The target, a winged helix-turn-helix transcriptional regulator from Streptomyces, or possibly one domain of it: MAEYEWQRIARTVEEEIRSGRIPPGGALSSITRMAETYGVADRTIRRALRDLRERGLIETLPHKGSFVVDVLPPVDPPGSGVV

The starting binder, an antibody Fv: VH: EVQLVESGGGLVQPGGSLRLSCAASGFTFSEYLMNWVRQAPGKGLEWVGEIGDILDPDTTHYAESVKGRFTISRDDSKNSLYLQMNSLKTEDTAVYYCARDPEPLGPERRPYDDMDPWGQGTTVTVSS VL: DIVMTQTPLSLSVTPGQPASISCKSSQSLSDGDPITDLNWVLQKPGQSPQRLIYEASNRSSGVPDRFSGSGSGTDFTLKISRVEAEDVGVYYCMQSFRPSTFGQGTKLEIK

The predicted pose of the binder on its target:
């Protein structure tokens, strides 16, 4: 099954986080900037960010934005997250 | 239980000002984009404007009919949404509703209750 | 702004008969994926609005299965397979893909 745009964006951002291109404690770009970068509506970015927050990769601070957590959650165990 | 309660409506003369409030409860208010919607007597629903959630603070958008005259604000610590209406016109006469955007931002688990509540509304009458 | 155009603006339906309401948007309501931010909202007489359909085709909890939504891109339809007296009210399509906008409303009456 093909990915939705928000799923692809969430996966791409997770790759940047886990590779260290966005380091622990690092700030994510604004929703508007991300929407421009990925060529999507702001709502699509919000869906991706909601997924990343629910999975524990980022946290949101009121009036400051979204940041990569200090300790990243483990990737799925071998054979359990394969879809 | 998710609730939205609007208040602050009343009778005002053209050119006057009025401030509406919306008290929210039963959900994590800061995680939602919020809207003001109005309905003139005998007419349909008209979107008035929106204000962004915690990730997109102070970002507002307005219908052309109210741009420059209305200002939306929110106070997440009080679970409250506000509509400041200035330079009121007779065509602003309506019931005003606050409405929660259906897409939550954040880890809040969505229950199987899919109803997006609207408040009961507050009436604004602009008349000489 | 995305303009939402509903047709018809008024329906008079015999109980038990089907009804169909069309909604057209001036722009696509998705980023090319199947998620379409099109909602159908019902306002029953003397009540606040309530959402019936989200994402073009998903019924909200408690909405009878005689209501169905369909469409994508710019053309959307709400169907009621068998109209009942409790279905009286004004139906609006509403997009939430961009800053929200409503159609003009379709008043459903029983004849």
């Amino acid at each position: 099954m093909a990915e939705y745009e928000w799923q692809r964006i969430a996966r791409t951002v997770e790759e940047e986080i886990r590779s260290g291109r966005i380091p622990p404690g690092g700030a994510l770009s604004s929703i508007t900037r991300m929407a421009e970068t990925y060529g999507v509506a702001d709502r699509t970015i919000r869906r991706a960010l909601r997924d990343l927050r629910e999975r524990g990769l980022i946290e949101t601070l009121p009036h400051k934005g979204s940041f990569v957590v200090d300790v990243l959650p483990p990737v799925d165990p071998p054979g359990s997250g394969v879809v | 239980e998710v609730q939205l309660v609007e208040s602050g409506g009343g009778l005002v003369q053209p050119g006057g000002s009025l401030r509406l409030s919306c008290a929210a409860s039963g959900f994590t208010f800061s995680e939602y984009l919020m809207n003001w919607v109005r309905q003139a007597p005998g007419k349909g629903l008209e979107w008035v404007g929106e204000i962004g959630d915690i990730l997109d603070p102070d970002t507002t958008h307005y219908a052309e009919s109210v741009k420059g005259r209305f200002t939306i604000s929110r106070d997440d610590s009080k679970n409250s949404l506000y509509l400041q209406m200035n330079s009121l016109k007779t065509e602003d006469t309506a019931v005003y509703y606050c409405a929660r955007d259906p897409e939550p931002l954040g880890p809040e688990r969505r229950p199987y209750d899919d109803m997006d509540p609207w408040g009961q509304g507050t009436t604004v009458t602009v008349s000489s | 702004d995305i303009v939402m155009t509903q047709t018809p603006l008024s329906l008079s339906v015999t109980p038990g008969q089907p009804a169909s309401i069309s909604c057209k948007s001036s722009q696509s309501l998705s980023d090319g994926d199947p998620i379409t931010d099109l909602n159908w909202v019902l306002q029953k007489p003397g009540q606040s609005p309530q959402r019936l359909i989200y994402e073009a085709s998903n019924r909200s909890s408690g909405v009878p299965d005689r209501f169905s939504g369909s469409g994508s891109g710019t053309d959307f339809t709400l169907k009621i397979s068998r109209v009942e007296a409790e279905d009286v009210g004004v139906y609006y399509c509403m997009q939430s893909f961009r800053p929200s906008t409503f159609g003009q409303g379709t008043k459903l009456e029983i004849k």

The site centres on a helical stretch of the target bearing Arg43, Arg46, Arg47, Arg50 and Arg53, which the antibody meets with acidic side chains. Target Ile31, Leu49 and Thr60 face the heavy chain, while Tyr4, Val40 and Ala41 face the light chain. Numbering is sequential along each chain and follows no antibody scheme. Every structure and binding verdict here is computed, not measured.

Q: If we swap in heavy-chain P107R/light-chain P99L, is the binder predicted to hold the target any differently?

A: Not really. Heavy-chain Arg107 rests against target Glu54, which the proline only grazed, but forms no salt bridge. Light-chain position 99 has no lasting contact either way, and light-chain Asp33 slips off target Tyr4. The starting antibody remains our working design.

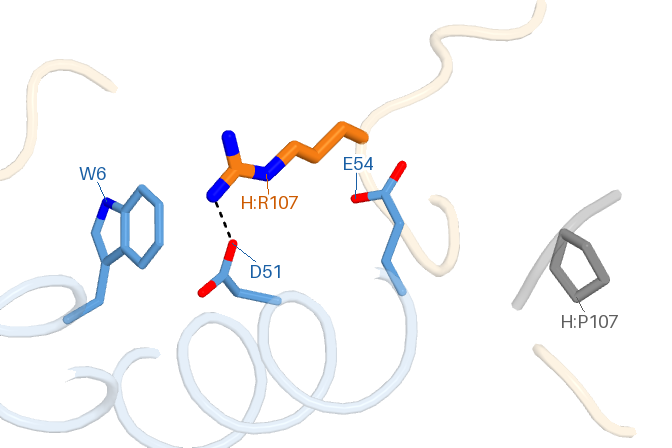
Heavy-chain P107R near target Trp6, Asp51 and Glu54, with the old binder overlaid on the new pose, the old side chain gray, the new orange and target residues blue. Each close-up shows one of several predicted models, with close polar atoms joined by dashes; some don't hold up in repeat predictions, and the text doesn't count them.

Q: What is your verdict on heavy-chain D56S: a help, a hindrance or neither?

A: Neither, by prediction. Serine keeps the contact with target Ile31 and removes a negative charge near target Asp42. That repulsion apparently costs little, and we keep the aspartate.

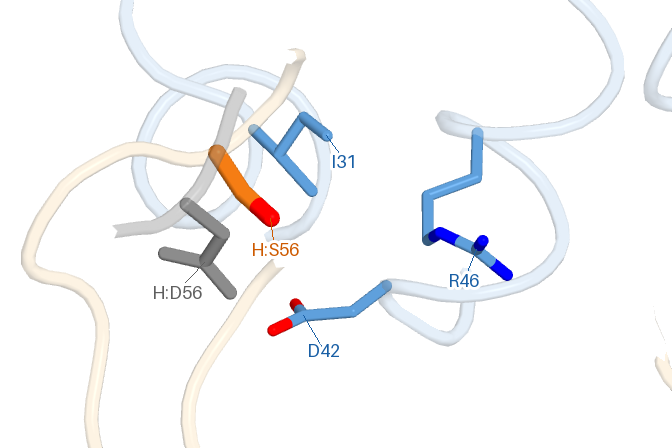
Heavy-chain D56S with target Ile31, Asp42 and Arg46.

Q: How would you evaluate the effect of heavy-chain P57G/G106A on affinity?

A: Predicted affinity decreases. Heavy-chain Pro57 only brushed target His63, as heavy-chain Gly106 did target Arg50, Arg53 and Glu54, and the variant cannot be placed reliably. Such light contacts explain little, though exchanging prolines and glycines may alter the shapes these loops can adopt.

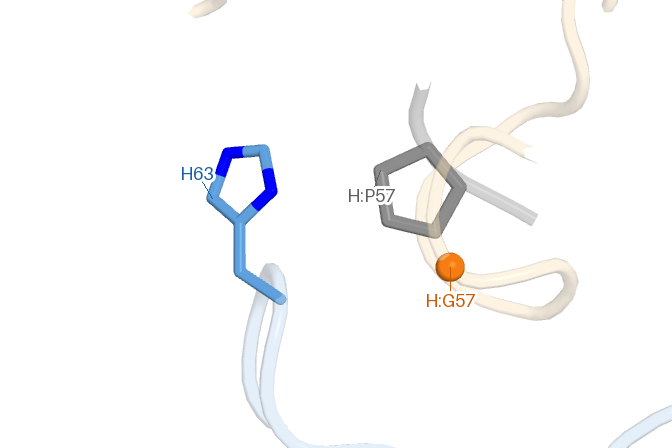
Heavy-chain P57G beside target His63.

Q: Does heavy-chain E108Y/light-chain D33V leave binding intact?

A: No, it impairs modelled binding, and the pose becomes uncertain. Light-chain Asp33 lay against target Tyr4 and Glu5 and hydrogen-bonded to the latter's backbone, which a valine side chain cannot do. Heavy-chain Glu108 hardly reached target Glu54. The valine is a natural suspect, but this step cannot separate the two.

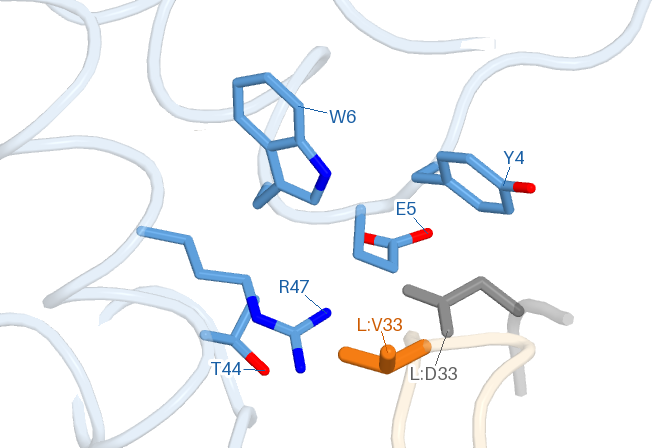
Light-chain D33V among target Tyr4, Glu5, Trp6, Thr44 and Arg47.

Q: Does heavy-chain E108K bring about stronger binding than the working design has?

A: Yes, stronger binding is predicted. Lysine, like glutamate, only skims target Glu54, and heavy-chain Leu55 loses touch with target Thr60, so no new contact explains the gain. Reversing a negative charge near an acidic residue may help at a distance. E108K enters the working design.

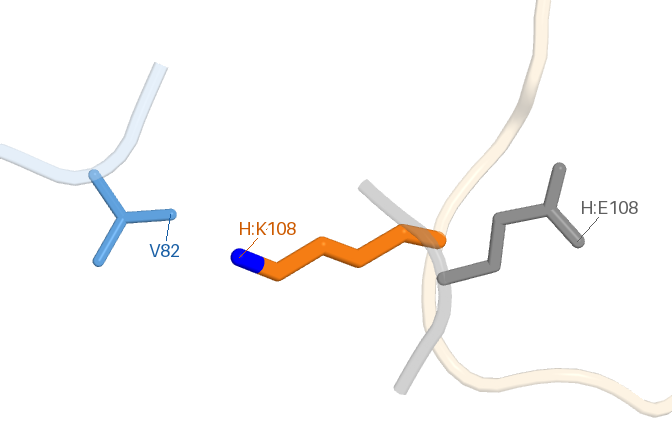
Heavy-chain E108K with target Val82.

Q: With heavy-chain P104Q/light-chain D31L swapped in, does the binder hold on any differently?

A: Yes, its predicted hold is far weaker, with no dependable pose. Light-chain Asp31 hydrogen-bonded to target Thr44 and the backbone of Ala41, and leucine has no polar group to take over. Heavy-chain Pro104 made a backbone hydrogen bond to target Arg50, perhaps positioned by its rigid ring. Either substitution could be responsible.

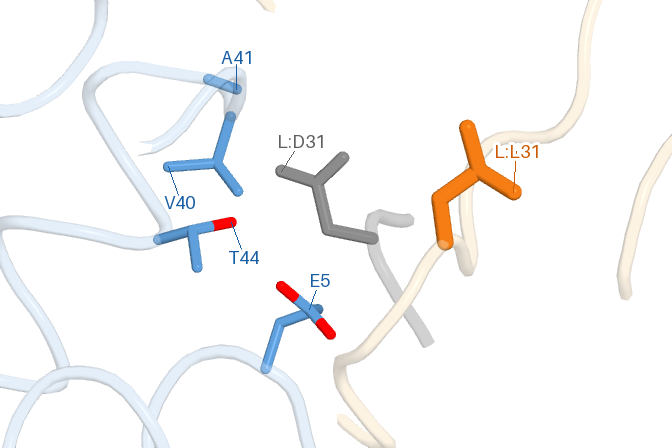
Light-chain D31L, overlaid on the earlier design's pose, with target Glu5, Val40, Ala41 and Thr44.

Q: Is heavy-chain L55A/light-chain D37S a help, a hindrance or neither?

A: A hindrance, in the prediction. Heavy-chain Leu55 nestled against target Ile31 and Leu49, whereas alanine scarcely reaches the target. Light-chain Ser37 offers target Arg43 and Arg47 hydrogen bonds in place of salt bridges. Hydrophobic contact and charge pairing go together here, so we cannot apportion the loss.

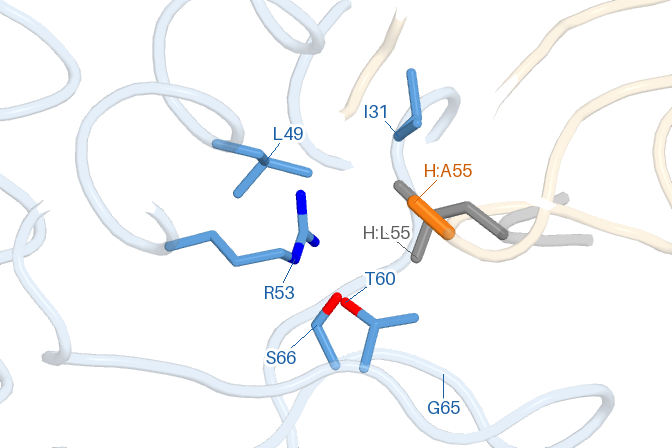
Heavy-chain L55A with target Ile31, Leu49, Arg53, Thr60 and Gly65.

Q: What does heavy-chain I54N/T59Q do to affinity?

A: Computed affinity falls steeply, and no trustworthy pose emerges. Neither original residue has a steady target contact in the working design, so lost contacts do not explain it. One or both may support the shape of CDR-H2.

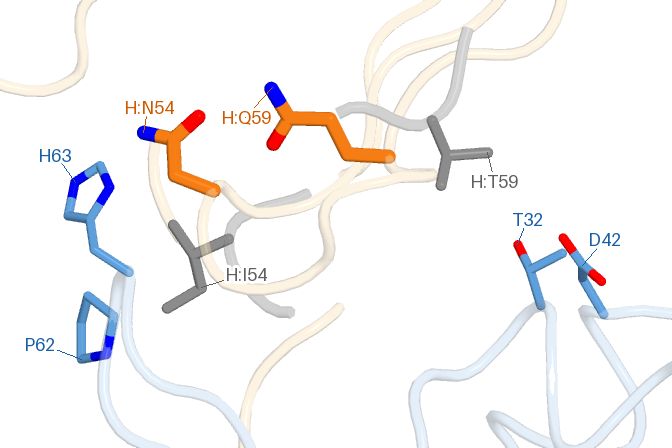
Heavy-chain I54N/T59Q with target Thr32, Asp42, Pro62 and His63.

Q: Is binding intact after light-chain D33K?

A: No, predicted binding is badly impaired, and the antibody's placement is unclear. In the working design, the aspartate only lightly touches target Tyr4, Trp6 and Thr44. A longer, positive side chain may be unwelcome so near the target's arginines.

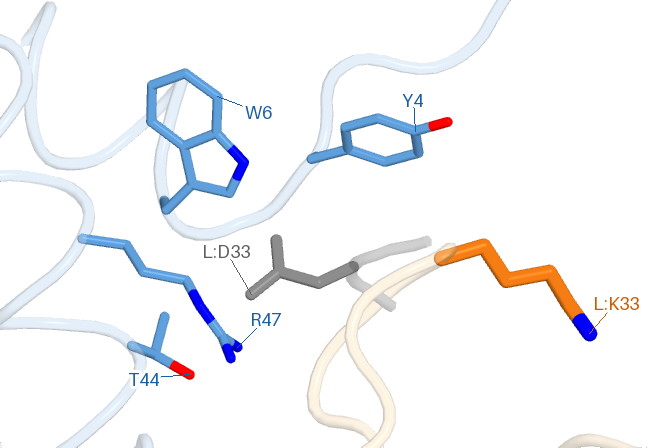
Light-chain D33K, overlaid on the earlier design's pose, with target Tyr4, Trp6, Thr44 and Arg47.

Q: Does heavy-chain L55F bind more strongly than the working design?

A: Yes, much more strongly, by prediction. Phenylalanine keeps leucine's contacts with target Ile31 and Leu49 and adds Arg50, Arg53 and Thr60. Its broad ring plausibly covers both the hydrophobic patch and the arginines' nonpolar stems. Heavy-chain Pro104 also gains contact with target Arg47, and light-chain Asp33 with target Glu5. We carry L55F forward.

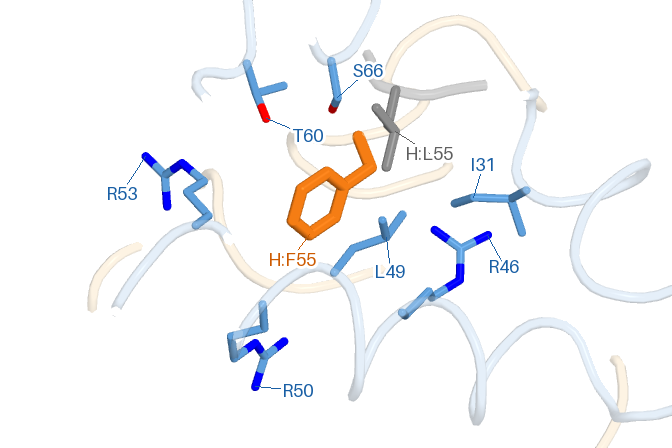
Heavy-chain L55F among target Ile31, Leu49, Arg50, Arg53 and Thr60.

Q: If we swap in light-chain D37T, does the hold change?

A: Not really; the computed hold is much as before. Threonine still leans on target Arg43 but gives up the salt bridges to it and Arg47. A new bridge from heavy-chain Arg110 to target Glu54 may compensate, or the old ones may be worth little. The aspartate stays.

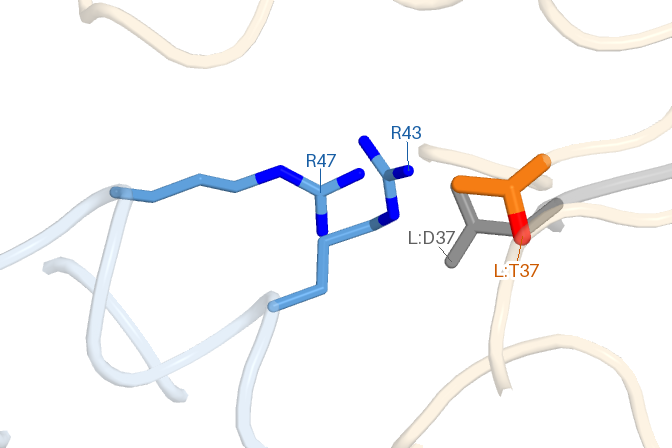
Light-chain D37T with target Arg43 and Arg47.

Q: Your verdict on heavy-chain F55I: help, hindrance or neither?

A: A large predicted hindrance. Isoleucine reaches target Ile31 and Leu49 but loses Arg50, Arg53 and Thr60, and light-chain Asp33 loses its hydrogen bond to the backbone of target Glu5. Being hydrophobic seems insufficient without the ring's size and shape.

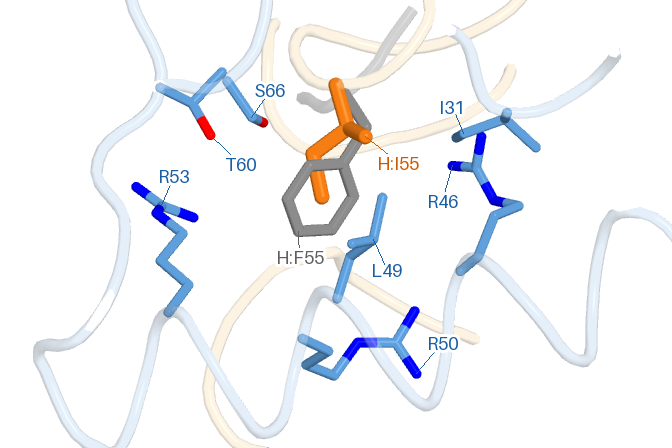
Heavy-chain F55I among target Ile31, Leu49, Arg50, Arg53 and Thr60.

Q: How does heavy-chain D56Y affect affinity?

A: Modelled affinity decreases sharply. By now the aspartate forms a salt bridge with target Arg46. Tyrosine lies against target Ile31 and Arg46 and hydrogen-bonds to Arg53, but the pose shifts. Heavy-chain Ile54 gains contacts with target Pro62 and His63, while heavy-chain Phe55 leaves target Leu49 and Arg50, and heavy-chain Glu31 loses its bridge to target Arg53. Since serine was tolerated earlier, bulk may matter more than the missing charge.

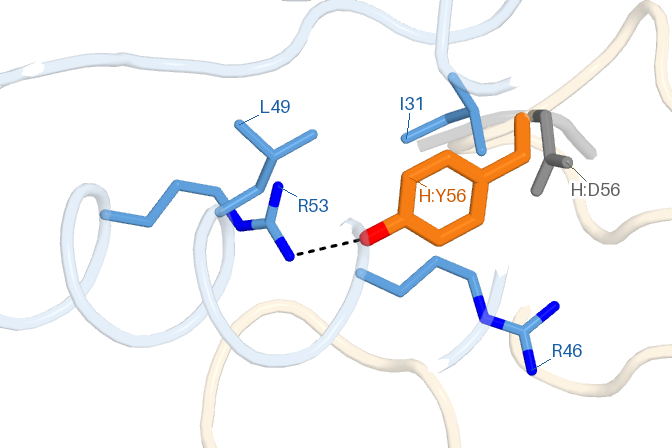
Heavy-chain D56Y with target Ile31, Arg46, Leu49 and Arg53.

Q: Does heavy-chain F55E/light-chain S96E leave binding intact?

A: No, expected binding suffers greatly, and no convincing pose is found. A charge replaces the ring that covered target Ile31 and Leu49, and burying it would probably be costly. Light-chain Ser96, whose backbone hydrogen-bonded to target Arg43, also changes and may contribute. An arginine-rich target need not welcome acid everywhere.

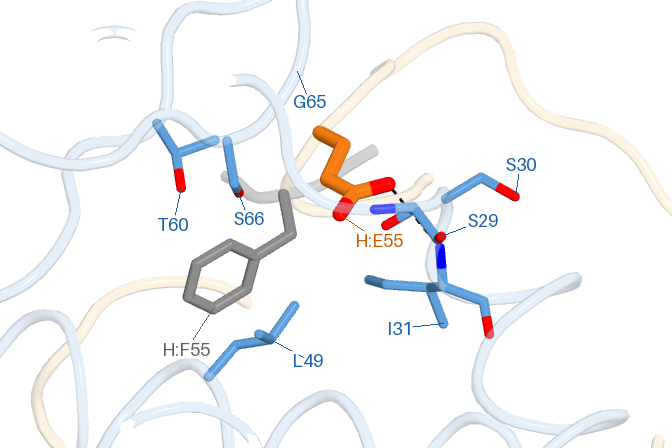
Heavy-chain F55E with target Ser29, Ser30, Ile31, Leu49 and Thr60.

Q: Does heavy-chain E103L/light-chain S96I bring about stronger binding?

A: Yes, predicted binding strengthens. Heavy-chain Leu103 only grazes target Arg43 and Arg50, surrendering glutamate's salt bridge to the latter, but heavy-chain Glu31 picks up that arginine. Light-chain Ile96 presses against target Arg43, where serine made a backbone hydrogen bond. Heavy-chain Ile54 meets target Pro62, and heavy-chain Pro104 trades target Arg47 for Arg46. Better packing with charge pairing preserved may explain the gain, though neither substitution can claim it alone. Both join the working design.

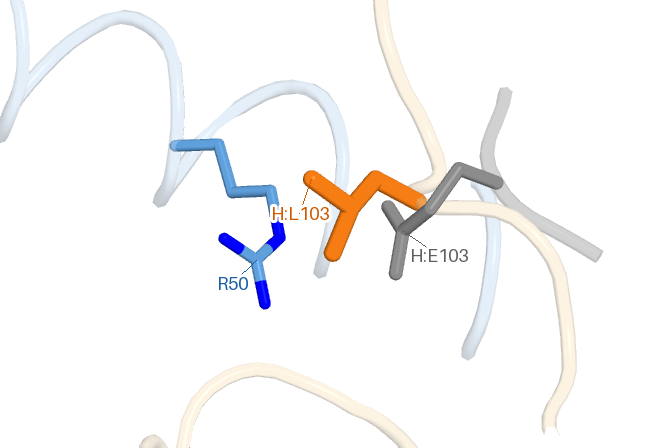
Heavy-chain E103L beside target Arg50, with the old binder overlaid on the new pose.

Q: Swap in heavy-chain K108R: does the binder hold on any differently?

A: Not appreciably, in the model. Lysine was just touching target Val82; arginine settles against target Val83, and heavy-chain Pro107 gains target Tyr4. Either positive residue seems to serve at this edge, so we keep lysine.

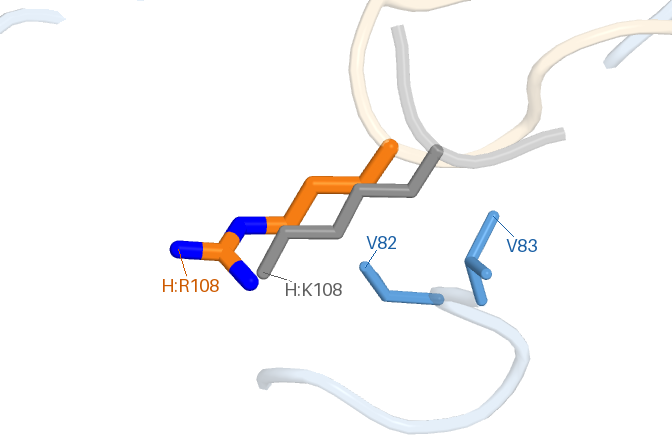
Heavy-chain K108R with target Val82 and Val83.

Q: Would you call heavy-chain D53Y/L103Q a help, a hindrance or neither?

A: A severe hindrance to predicted binding. Heavy-chain Asp53 formed salt bridges with target Arg46 and Arg50, whereas tyrosine merely brushes the former. Heavy-chain Gln103 rests on target Arg43, but heavy-chain Pro104 leaves that arginine and heavy-chain Glu31 lets go of target Arg50. Broken charge pairing is a likely cause, although the step isolates neither substitution.

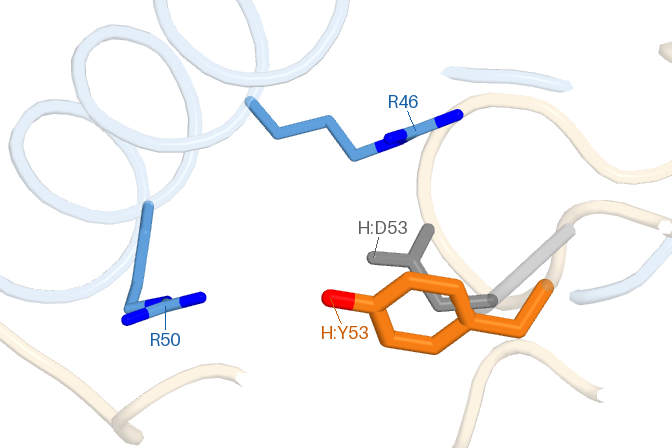
Heavy-chain D53Y with target Arg46 and Arg50.

Q: What is the effect of heavy-chain F55L on affinity?

A: Predicted affinity drops a long way. Leucine contacts target Ile31, Arg46 and Leu49 but misses Arg50, Arg53 and Thr60, which the ring reached. Neighbouring heavy-chain Asp53 and Ile54 also lose packing. The ring's advantage thus persists in the altered interface, and phenylalanine stays.

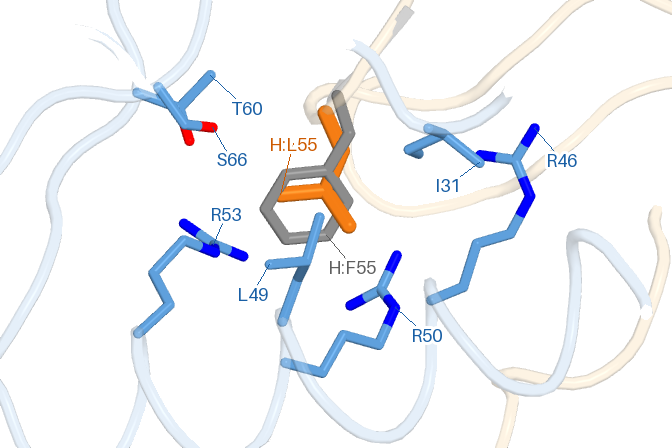
Heavy-chain F55L among target Ile31, Arg46, Leu49, Arg50, Arg53 and Thr60.

The best design overall carries heavy-chain L55F/E103L/E108K and light-chain S96I. Its interface is confidently modelled, and it is predicted to bind far better than the starting antibody.

Its sequence: VH: EVQLVESGGGLVQPGGSLRLSCAASGFTFSEYLMNWVRQAPGKGLEWVGEIGDIFDPDTTHYAESVKGRFTISRDDSKNSLYLQMNSLKTEDTAVYYCARDPLPLGPKRRPYDDMDPWGQGTTVTVSS VL: DIVMTQTPLSLSVTPGQPASISCKSSQSLSDGDPITDLNWVLQKPGQSPQRLIYEASNRSSGVPDRFSGSGSGTDFTLKISRVEAEDVGVYYCMQIFRPSTFGQGTKLEIK

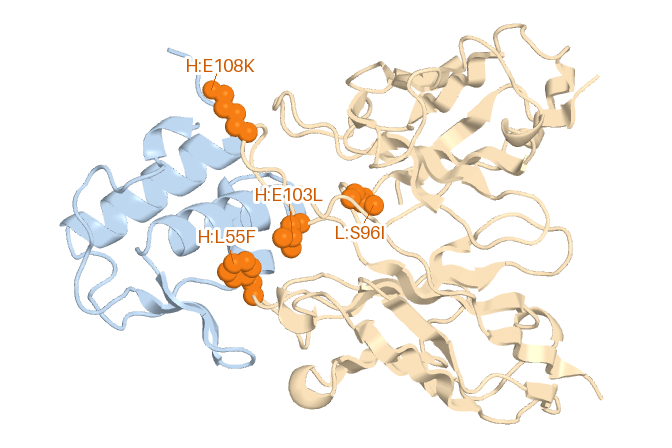
The whole final complex, with the target pale blue, the binder pale orange and the side chains that differ from the start as orange spheres.

What, then, does this target want? The predictions most clearly favor phenylalanine at heavy-chain 55, spread across target Leu49, Arg50, Arg53 and Thr60. Around it, the favored design pairs heavy-chain Glu31, Asp53, Asp56 and Asp101 with the target's arginines, while light-chain Asp31 and Asp33 hydrogen-bond to the target's backbone. Not every acid is needed: light-chain 37 tolerates threonine, heavy-chain 56 tolerates serine in the starting antibody, and leucine at heavy-chain 103 is favored together with isoleucine at light-chain 96. At heavy-chain 108, the predictions prefer a positive residue to glutamate.

They disfavor smaller aliphatic side chains at heavy-chain 55, bulky tyrosine at heavy-chain 56 and lysine at light-chain 33. With less certainty, because the substitutions come in pairs, they also favor preserving light-chain Asp31, heavy-chain Asp53 and the possible loop-shaping residues heavy-chain Ile54, Pro57, Thr59, Pro104 and Gly106.